Interviewer: A strand surface that mixes greasy and aromatic side chains with acidic and basic ones poses a chemical problem: a binder has to cover the greasy part without stranding the charges around it. Here the surface belongs to 30S ribosomal protein S6 from Phascolarctobacterium, and the binder is a small three-helix protein.
The target's sequence: MRKEYEMVFIVKPIEKKQFEVAIQKIENIITDNGDDIKVTERWGKKHIAYQINGFNEGLFAFIIFQAEDKTVKNLEKMINHTDEIIQNMIIRKEMESSKQLYRLK
The starting binder: SKEEIAEKAAKILEEIEKSGSTTVTIVVNGKTYTITIPEELVDQVISMFKDSDDPRGKKIAVFLFANYIQEKIKSKQ

Predicted complex (target, then binder):
């Protein structure tokens, strides 16, 4: 059964080629399972107020996709073995949870 | 999990903003953790979360906050 997910991830800001390769790796895992990519956005280089692996900045990307749970597990496994991806977060989109994440007053 | 922390992020950010304290208490898997968040990160995350003109700001804020907290929880285990 397919669910809608959001993903944000950060790539080391060494080479733009590494950024595109990381995006392609993620997209390939999704499409290889026959799942759907809805949105891929390249947010570019952004400052990070704390160091991650010695970096104060990173290349940010955002992907919305519809996939089976096993695809998410495969993504997490690949990311754990990919040094260029220094942080990630995959969240299932649900109406109530998504509304809470975007409501700071 | 990161998802659990992300769900709590908005409430925790409100508490930091009200109290002015950058030390937070979070319960994850029935365990209580006390974490001090760098002031620069708090400023960045609150600023991005409240930027009404850029919906990406809220996503980035939650992302950075949840990952920082998760890393600090892992270092205490």
């Amino acid at each position: 059964m397919r669910k809608e997910y959001e993903m944000v991830f950060i790539v080391k800001p060494i080479e733009k080629k590494q950024f595109e390769v990381a995006i392609q790796k993620i997209e390939n895992i999704i499409t290889d399972n026959g799942d759907d990519i809805k949105v891929t956005e390249r947010w570019g280089k952004k400052h990070i107020a704390y160091q991650i692996n010695g970096f104060n900045e990173g290349l940010f990307a955002f992907i919305i996709f519809q996939a089976e749970d096993k695809t998410v597990k495969n993504l997490e496994k690949m990311i754990n073995h990919t040094d260029e991806i220094i942080q990630n977060m995959i969240i299932r989109k649900e109406m109530e949870s998504s509304k809470q994440l975007y409501r700071l007053k | 999990s990161k998802e659990e922390i992300a769900e709590k992020a908005a409430k925790i950010l409100e508490e930091i903003e009200k109290s002015g304290s950058t030390t937070v208490t979070i319960v994850v898997n029935g365990k209580t953790y006390t974490i001090t968040i760098p002031e620069e990160l708090v400023d960045q995350v609150i600023s991005m979360f409240k930027d009404s003109d850029d919906p990406r700001g809220k996503k980035i804020a939650v992302f950075l906050f949840a990952n920082y907290i998760q890393e600090k929880i892992k270092s205490k285990q």
What kind of evidence do we have?

Designer: Structures and outcomes alike are computed, not measured, so whether any variant really binds is unknown. Each variant is compared with the parent, the best design so far.

Interviewer: Start with A10W/E14R/R56V. The first two replacements sit on helix 1 of the binder, the third on helix 3. How does the variant fare?

Designer: Predicted affinity is lower, so the parent stays. The binder's Ala10 only grazes the target's C-terminal loop, while Trp10 lies against the target's Leu101 and Leu104. Arg14 still touches the target's Leu104 but loses the hydrogen bond that Glu14's side chain makes to the backbone of the target's Lys105. Val56 keeps contact with the target's Trp43. The lost hydrogen bond may outweigh the added greasy contact, though three replacements together can't be separated.

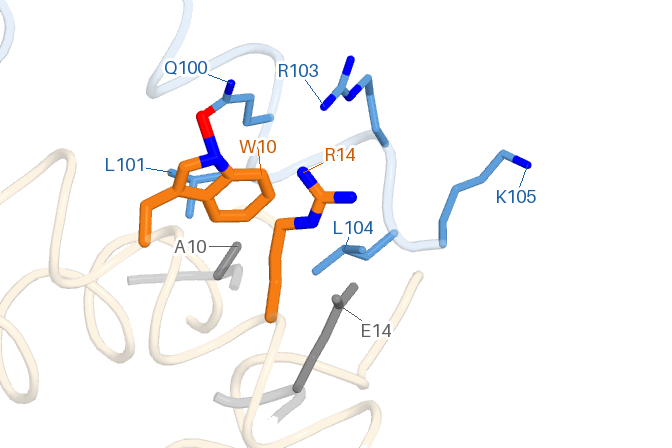
A10W and E14R beside the target's Leu101, Leu104 and Lys105, with the old side chains gray, the new ones orange and the target's residues blue. In every panel, a dashed line is a polar contact in that particular model; the discussion ignores those that don't recur across predictions.

Interviewer: Next is R56L/F63Y/Y68V, all on helix 3. What does the prediction say?

Designer: It is far inferior by the score, and the parent is kept. In the parent, Phe63 nestles among the target's Val8, Ile10, Phe60 and Met89, Arg56 lies against the target's Trp43, and Tyr68 against the target's Tyr50. The variant has no dependable predicted pose, so its new contacts can't be read. One plausible factor is that Tyr63 brings a polar hydroxyl to a greasy patch, but the trio doesn't isolate it.

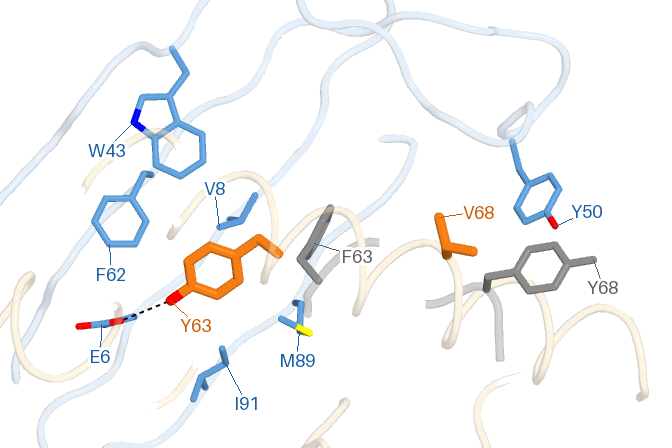
F63Y and Y68V, drawn with target residues including Val8, Tyr50 and Met89.

Interviewer: A single replacement now, A66N, further along helix 3 from Phe63. What happens?

Designer: Predicted affinity is much lower, and the design goes back to the parent. Ala66 makes only light contact with the target's Met89. Asparagine is larger and polar, which probably suits a spot beside a greasy methionine poorly. The prediction settles on no clear pose, so that remains an inference.

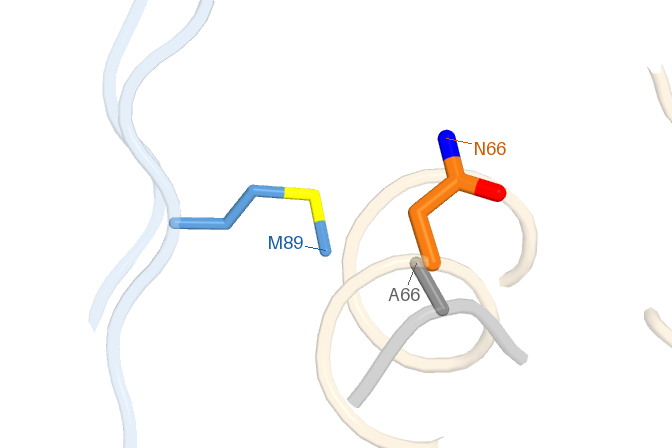
A66N next to the target's Met89.

Interviewer: Then A10G/E40L/R56E, one replacement on each helix. Better or worse?

Designer: Much worse: predicted affinity drops a long way, and the parent stands. Before the change, the binder's Ala10 grazes the target's C-terminal loop, Glu40 rests on the target's Ala49, and Arg56 lies on the target's Trp43 while sitting near the like-charged Lys46. Once more no reliable pose emerges. Glycine tends to loosen a helix, which may contribute, but nothing here separates the three.

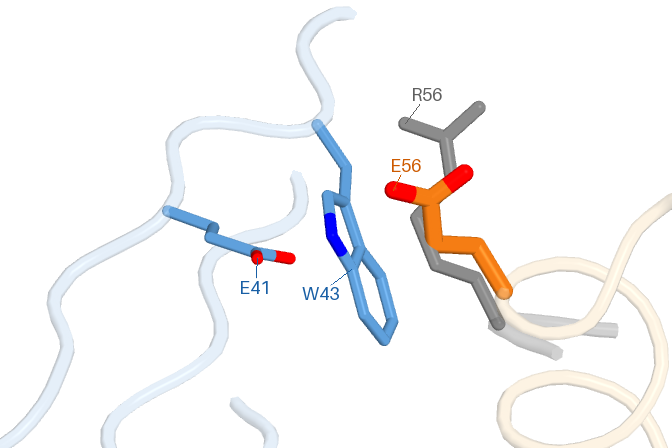
R56E near the target's Glu41 and Trp43.

Interviewer: What about Q44G/F49Y/K59F? The first two are on helix 2, the last on helix 3.

Designer: This variant is also far inferior by the score, and it isn't carried forward. In the parent, Gln44's side chain hydrogen-bonds to the backbone of the target's His47 and Ala49. Phe49 meets the target's Tyr102 and Leu104, and Lys59 forms a salt bridge with the target's Glu6. Gly44 has no side chain to make those hydrogen bonds, a likely cost. With no trustworthy pose, the shares of Tyr49 and Phe59 stay unknown.

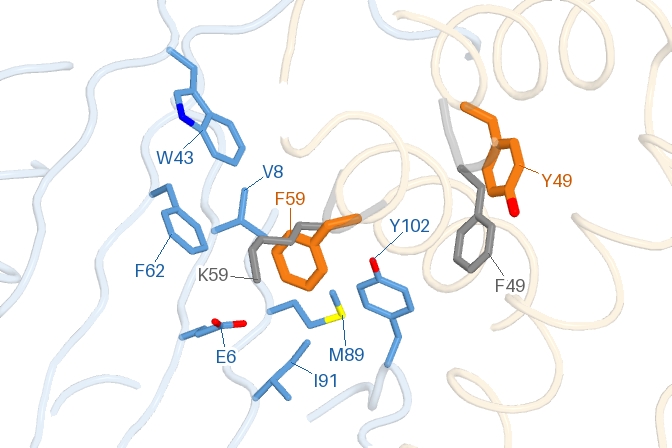
K59F and F49Y, drawn with target residues including Glu6, Trp43 and Tyr102.

Interviewer: Position 59 comes up again in L13V/K59S, with Leu13 on helix 1. How does that pair do?

Designer: Predicted affinity is much lower, so the parent remains. Leu13 touches the target's Leu104, and Val13 has no lasting contact. Ser59 keeps a hydrogen bond to the target's Glu6 but gives up the salt bridge and the packing on the target's Trp43, Phe62 and Tyr102. The binder's Arg56 gains a salt bridge with the target's Glu41, yet the total still falls. Both new side chains are smaller, and lost greasy contact is the likeliest reason.

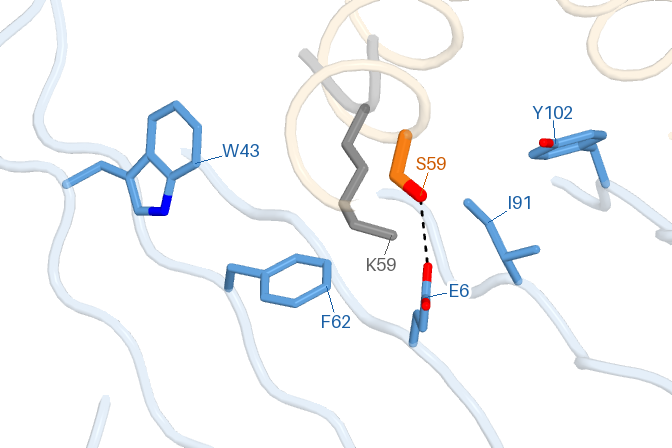
K59S beside the target's Glu6, Trp43 and Phe62.

Interviewer: Now three neighbors on helix 3 change at once: K58R/K59I/I60A. What is the result?

Designer: The variant is far inferior by the score, and the parent is retained. Arg58 hardly meets the target, whereas Lys58 lies against its Tyr102. Ile59 packs on the target's Phe62 and Tyr102 but has no charge to pair with Glu6. Ala60 keeps the target's Trp43 and loses Lys46. Contacts also disappear elsewhere, including those of the binder's Glu14 with the target's Leu104 and Lys105. The loss may be spread over several places, and no single replacement can be blamed.

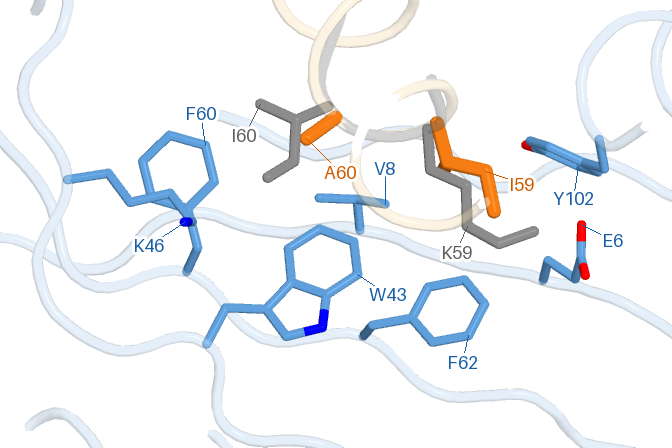
K59I and I60A, drawn with target residues including Trp43, Lys46 and Phe62.

Interviewer: A66P puts a proline on helix 3. Does the design accept it?

Designer: No, predicted affinity falls steeply and the parent stays. Alanine makes only a light contact with the target's Met89, so there is little direct contact to lose. Proline fits poorly inside a helix, and a disturbed helix 3 is the probable cause. The prediction offers no firm pose to check that against.

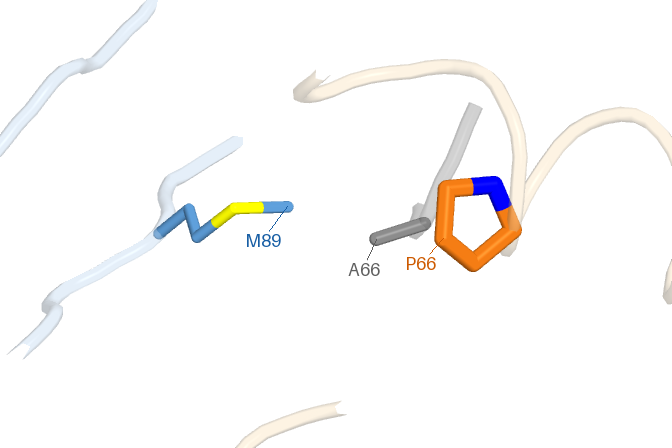
A66P near the target's Met89.

Interviewer: K59I/N67T/E71Q spreads three replacements along helix 3. Where does it land?

Designer: Predicted affinity is higher, and this variant becomes the parent. Ile59 trades the salt bridge with the target's Glu6 for packing on the target's Val8 and Phe62. Thr67 touches the target's Tyr50 and Ile52 as well as Gln87, the one residue Asn67 meets. Gln71 packs on the target's Tyr50, and its side chain hydrogen-bonds to the backbone of Gln51, where Glu71 has no steady contact. The whole pose shifts, and the binder's Lys2 leaves the target's Met89. Better greasy contact probably helps, but the credit belongs to the set.

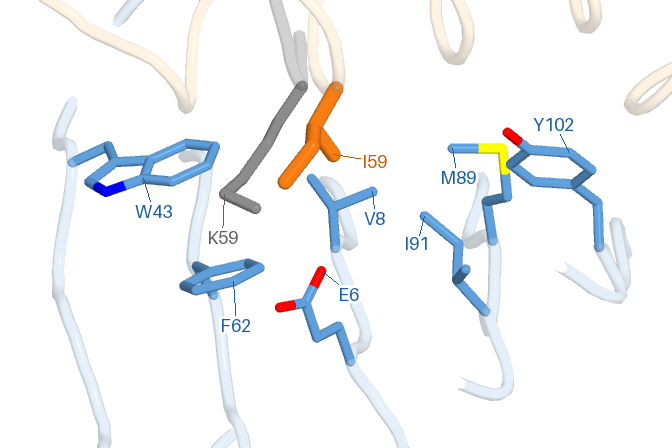
K59I, drawn with target residues including Glu6, Val8 and Phe62.

Interviewer: From that new parent, A6V enlarges a small side chain on helix 1. What changes?

Designer: Almost nothing: predicted affinity is about level, and the parent is kept. Ala6 touches the target's Tyr102, while Val6 also reaches Met89 and Leu104. The extra greasy contact brings no visible gain, and the contacts don't say why.

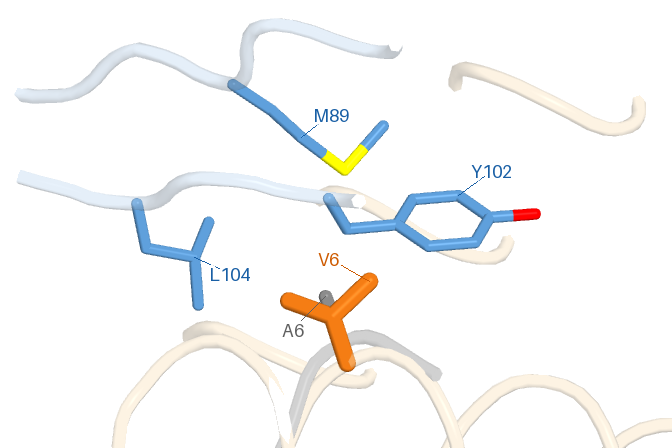
A6V among the target's Met89, Tyr102 and Leu104.

Interviewer: P55R is at the start of helix 3. How does it compare?

Designer: It is superior by the score and becomes the parent. Pro55 has no steady contact with the target. Arg55 forms a salt bridge with the target's Glu6, although it also sits near the like-charged Lys93. Pairing opposite charges is the likely benefit, and here one replacement carries the whole change.

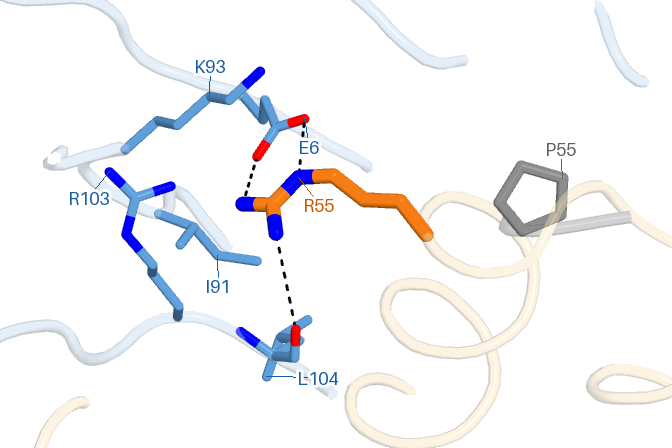
P55R between the target's Glu6 and Lys93.

Interviewer: Next, S52L/I73V pairs a loop position with one late in helix 3. What is the outcome?

Designer: Predicted affinity is higher again, and both replacements are carried forward. The direct contacts explain little: Leu52 only brushes the target's Trp43, where Ser52 has no steady contact, and residue 73 has none before or after. Elsewhere, the binder's Val62 gains the target's Tyr102 and Ala66 gains Leu104, while Glu7 loses Tyr102. The pair can't be split.

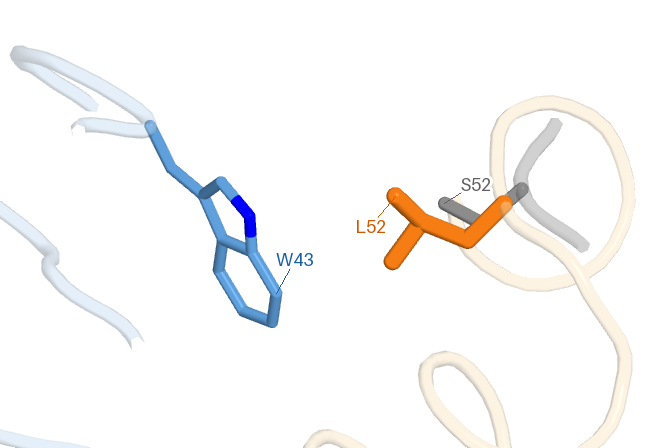
S52L near the target's Trp43.

Interviewer: I59R puts a positive charge back at position 59. What does it do?

Designer: It is far inferior by the score, so Ile59 stays in the parent. The isoleucine packs on the target's Glu6, Val8, Phe62 and Ile91. Arg59 forms a salt bridge with Glu6 but keeps only Ile91 as a packing partner. The new charge pair apparently doesn't repay the lost greasy contact, particularly as the binder's Arg55 already serves Glu6.

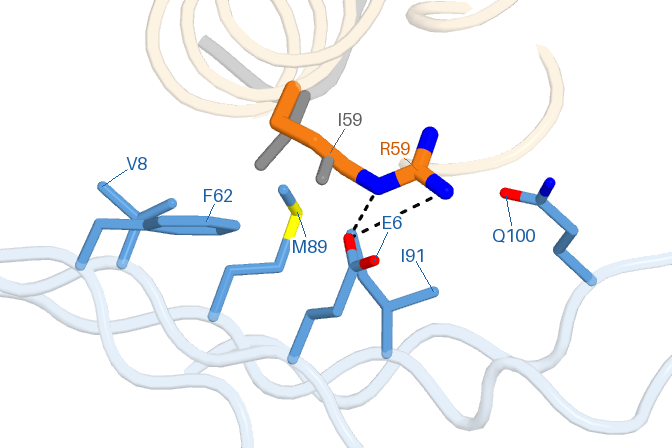
I59R, drawn with target residues including Glu6, Val8, Phe62 and Ile91.

Interviewer: F63I/A66L reshapes two positions on helix 3. How does it rank?

Designer: Well below the parent, which stays: predicted affinity is much lower. Ile63 still packs on the target's Val8, Ile10 and Met89 but loses Phe60. Leu66 meets the target's Leu104, just as Ala66 does. Losing the aromatic ring at 63 may matter most, though the larger side chain at 66 could share the blame.

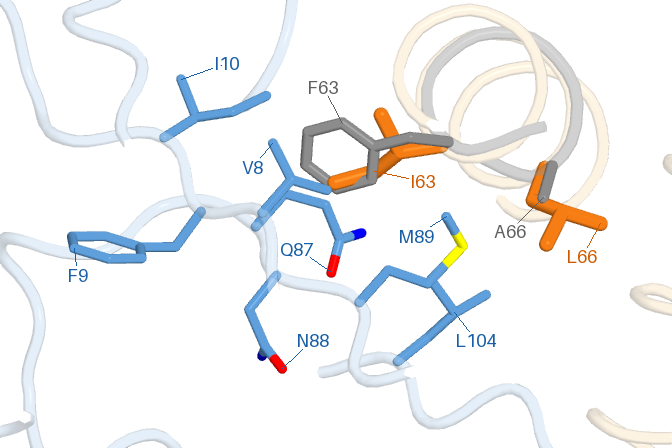
F63I and A66L, drawn with target residues including Val8, Ile10, Met89 and Leu104.

Interviewer: Q44V swaps a polar side chain for a greasy one on helix 2. What follows?

Designer: A large drop in predicted affinity, and the parent is kept. Gln44's side chain hydrogen-bonds to the backbone of the target's His47 and Ala49. Valine can't replace those bonds and finds no steady contact of its own. The pose shifts too, and the binder's Leu41 comes away from the target's Ala49 and Tyr50. The lost hydrogen bonds are the natural suspect.

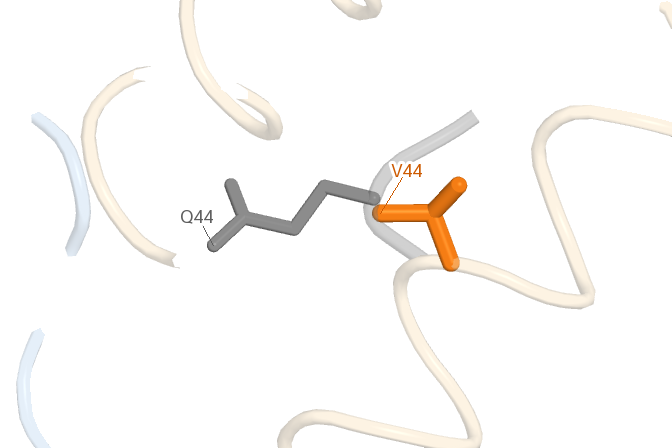
Q44V, with the old binder laid onto the new pose and no target residue close enough to be drawn.

Interviewer: A10V is a modest enlargement on helix 1. Does it matter?

Designer: Yes, it is inferior by the score, and the parent remains. Both Ala10 and Val10 barely reach the target's Tyr102, and the binder's Leu52 even gains packing on the target's Trp43. These contacts don't explain the loss.

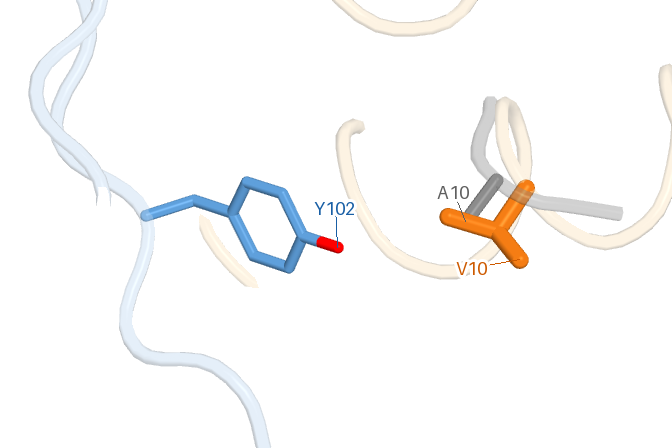
A10V near the target's Tyr102.

Interviewer: K2N/I60A joins the start of helix 1 to the middle of helix 3. Which way does it go?

Designer: Up: predicted affinity is higher, and the variant becomes the parent. That isn't obvious from the replaced residues. Lys2 packs on the target's Leu104, and Asn2 has no steady contact. Ala60 keeps the target's Trp43 but drops Phe60. The binder's Leu52 now packs on Trp43, which may compensate, but the contacts don't settle it or divide the credit.

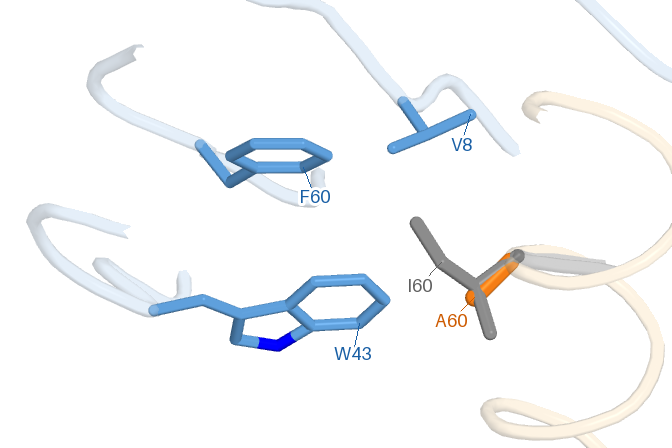
I60A, drawn with the target's Val8, Trp43 and Phe60.

Interviewer: And A6V/M48E, which revisits helix 1 and adds an acid on helix 2?

Designer: Predicted affinity is lower, and the parent stays. Val6 gains the target's Met89, Tyr102 and Leu104. Glu48 still packs on the target's Lys46, adds His47, and makes a hydrogen bond to Lys46 through its own backbone. An acid beside a lysine looks favorable, so the gained contacts don't explain the drop. The binder's Ile59 does lose the target's Glu6. A6V is neutral alone in an earlier parent, which points toward M48E without proving it.

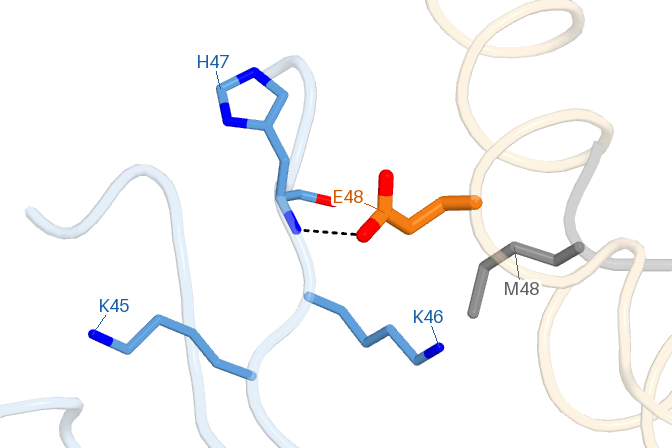
M48E by the target's Lys45, Lys46 and His47, with the old binder laid onto the new pose.

Interviewer: Which design is best overall, then?

Designer: The K2N/I60A variant. Against the starting design it carries K2N/S52L/P55R/K59I/I60A/N67T/E71Q/I73V, and its predicted affinity is far higher.
The final binder: SNEEIAEKAAKILEEIEKSGSTTVTIVVNGKTYTITIPEELVDQVISMFKDLDDRRGKIAAVFLFATYIQQKVKSKQ

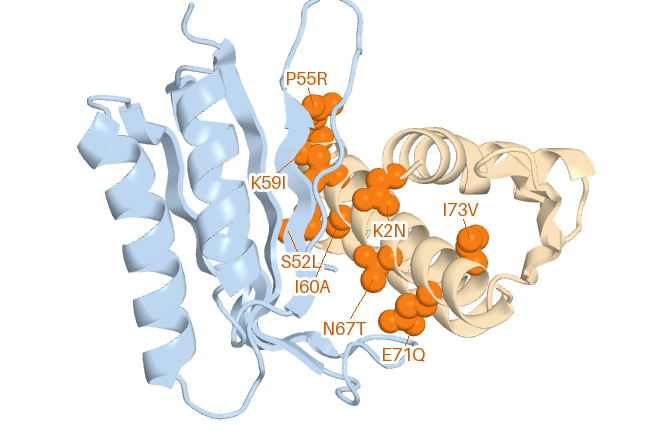
The whole final complex, with the target pale blue, the binder pale orange and the side chains that differ from the start shown as orange spheres.

Interviewer: So what does this target want from a binder?

Designer: The predictions favor a greasy center on helix 3. The binder's Phe63 covers the target's Val8, Ile10, Phe60 and Met89, and variants with Tyr or Ile there fall far behind, though always alongside other replacements. Position 59 favors isoleucine over arginine, a comparison that stands alone. Ile59 also appears in one losing trio, so it needs suitable neighbors.

Charge belongs at the rim. Arg55 pairs with the target's Glu6, with clear support from a single replacement. Arg56 pairs with the target's Glu41 in the final design, and every variant that replaces it ranks lower, but never on its own.

Near the target's loop, position 44 wants a side chain that can hydrogen-bond to the backbone of His47 and Ala49. Gln44 does so, and valine alone costs a great deal. Thr67 and Gln71 add contacts around the target's Tyr50, with credit shared among the replacements that arrive together.

Small side chains matter too. Ala66 should stay: Asn and Pro each fail alone by a wide margin, and Leu falls in a pair. Ala10 is favored over valine, while valine at position 6 gains nothing by itself. Ala60 is acceptable in the final setting, and Leu52 suits the target's Trp43, but both arrive with partners.

What to avoid, then, is polarity or charge against the greasy center, proline within helix 3, and the assumption that more contact always means higher predicted affinity.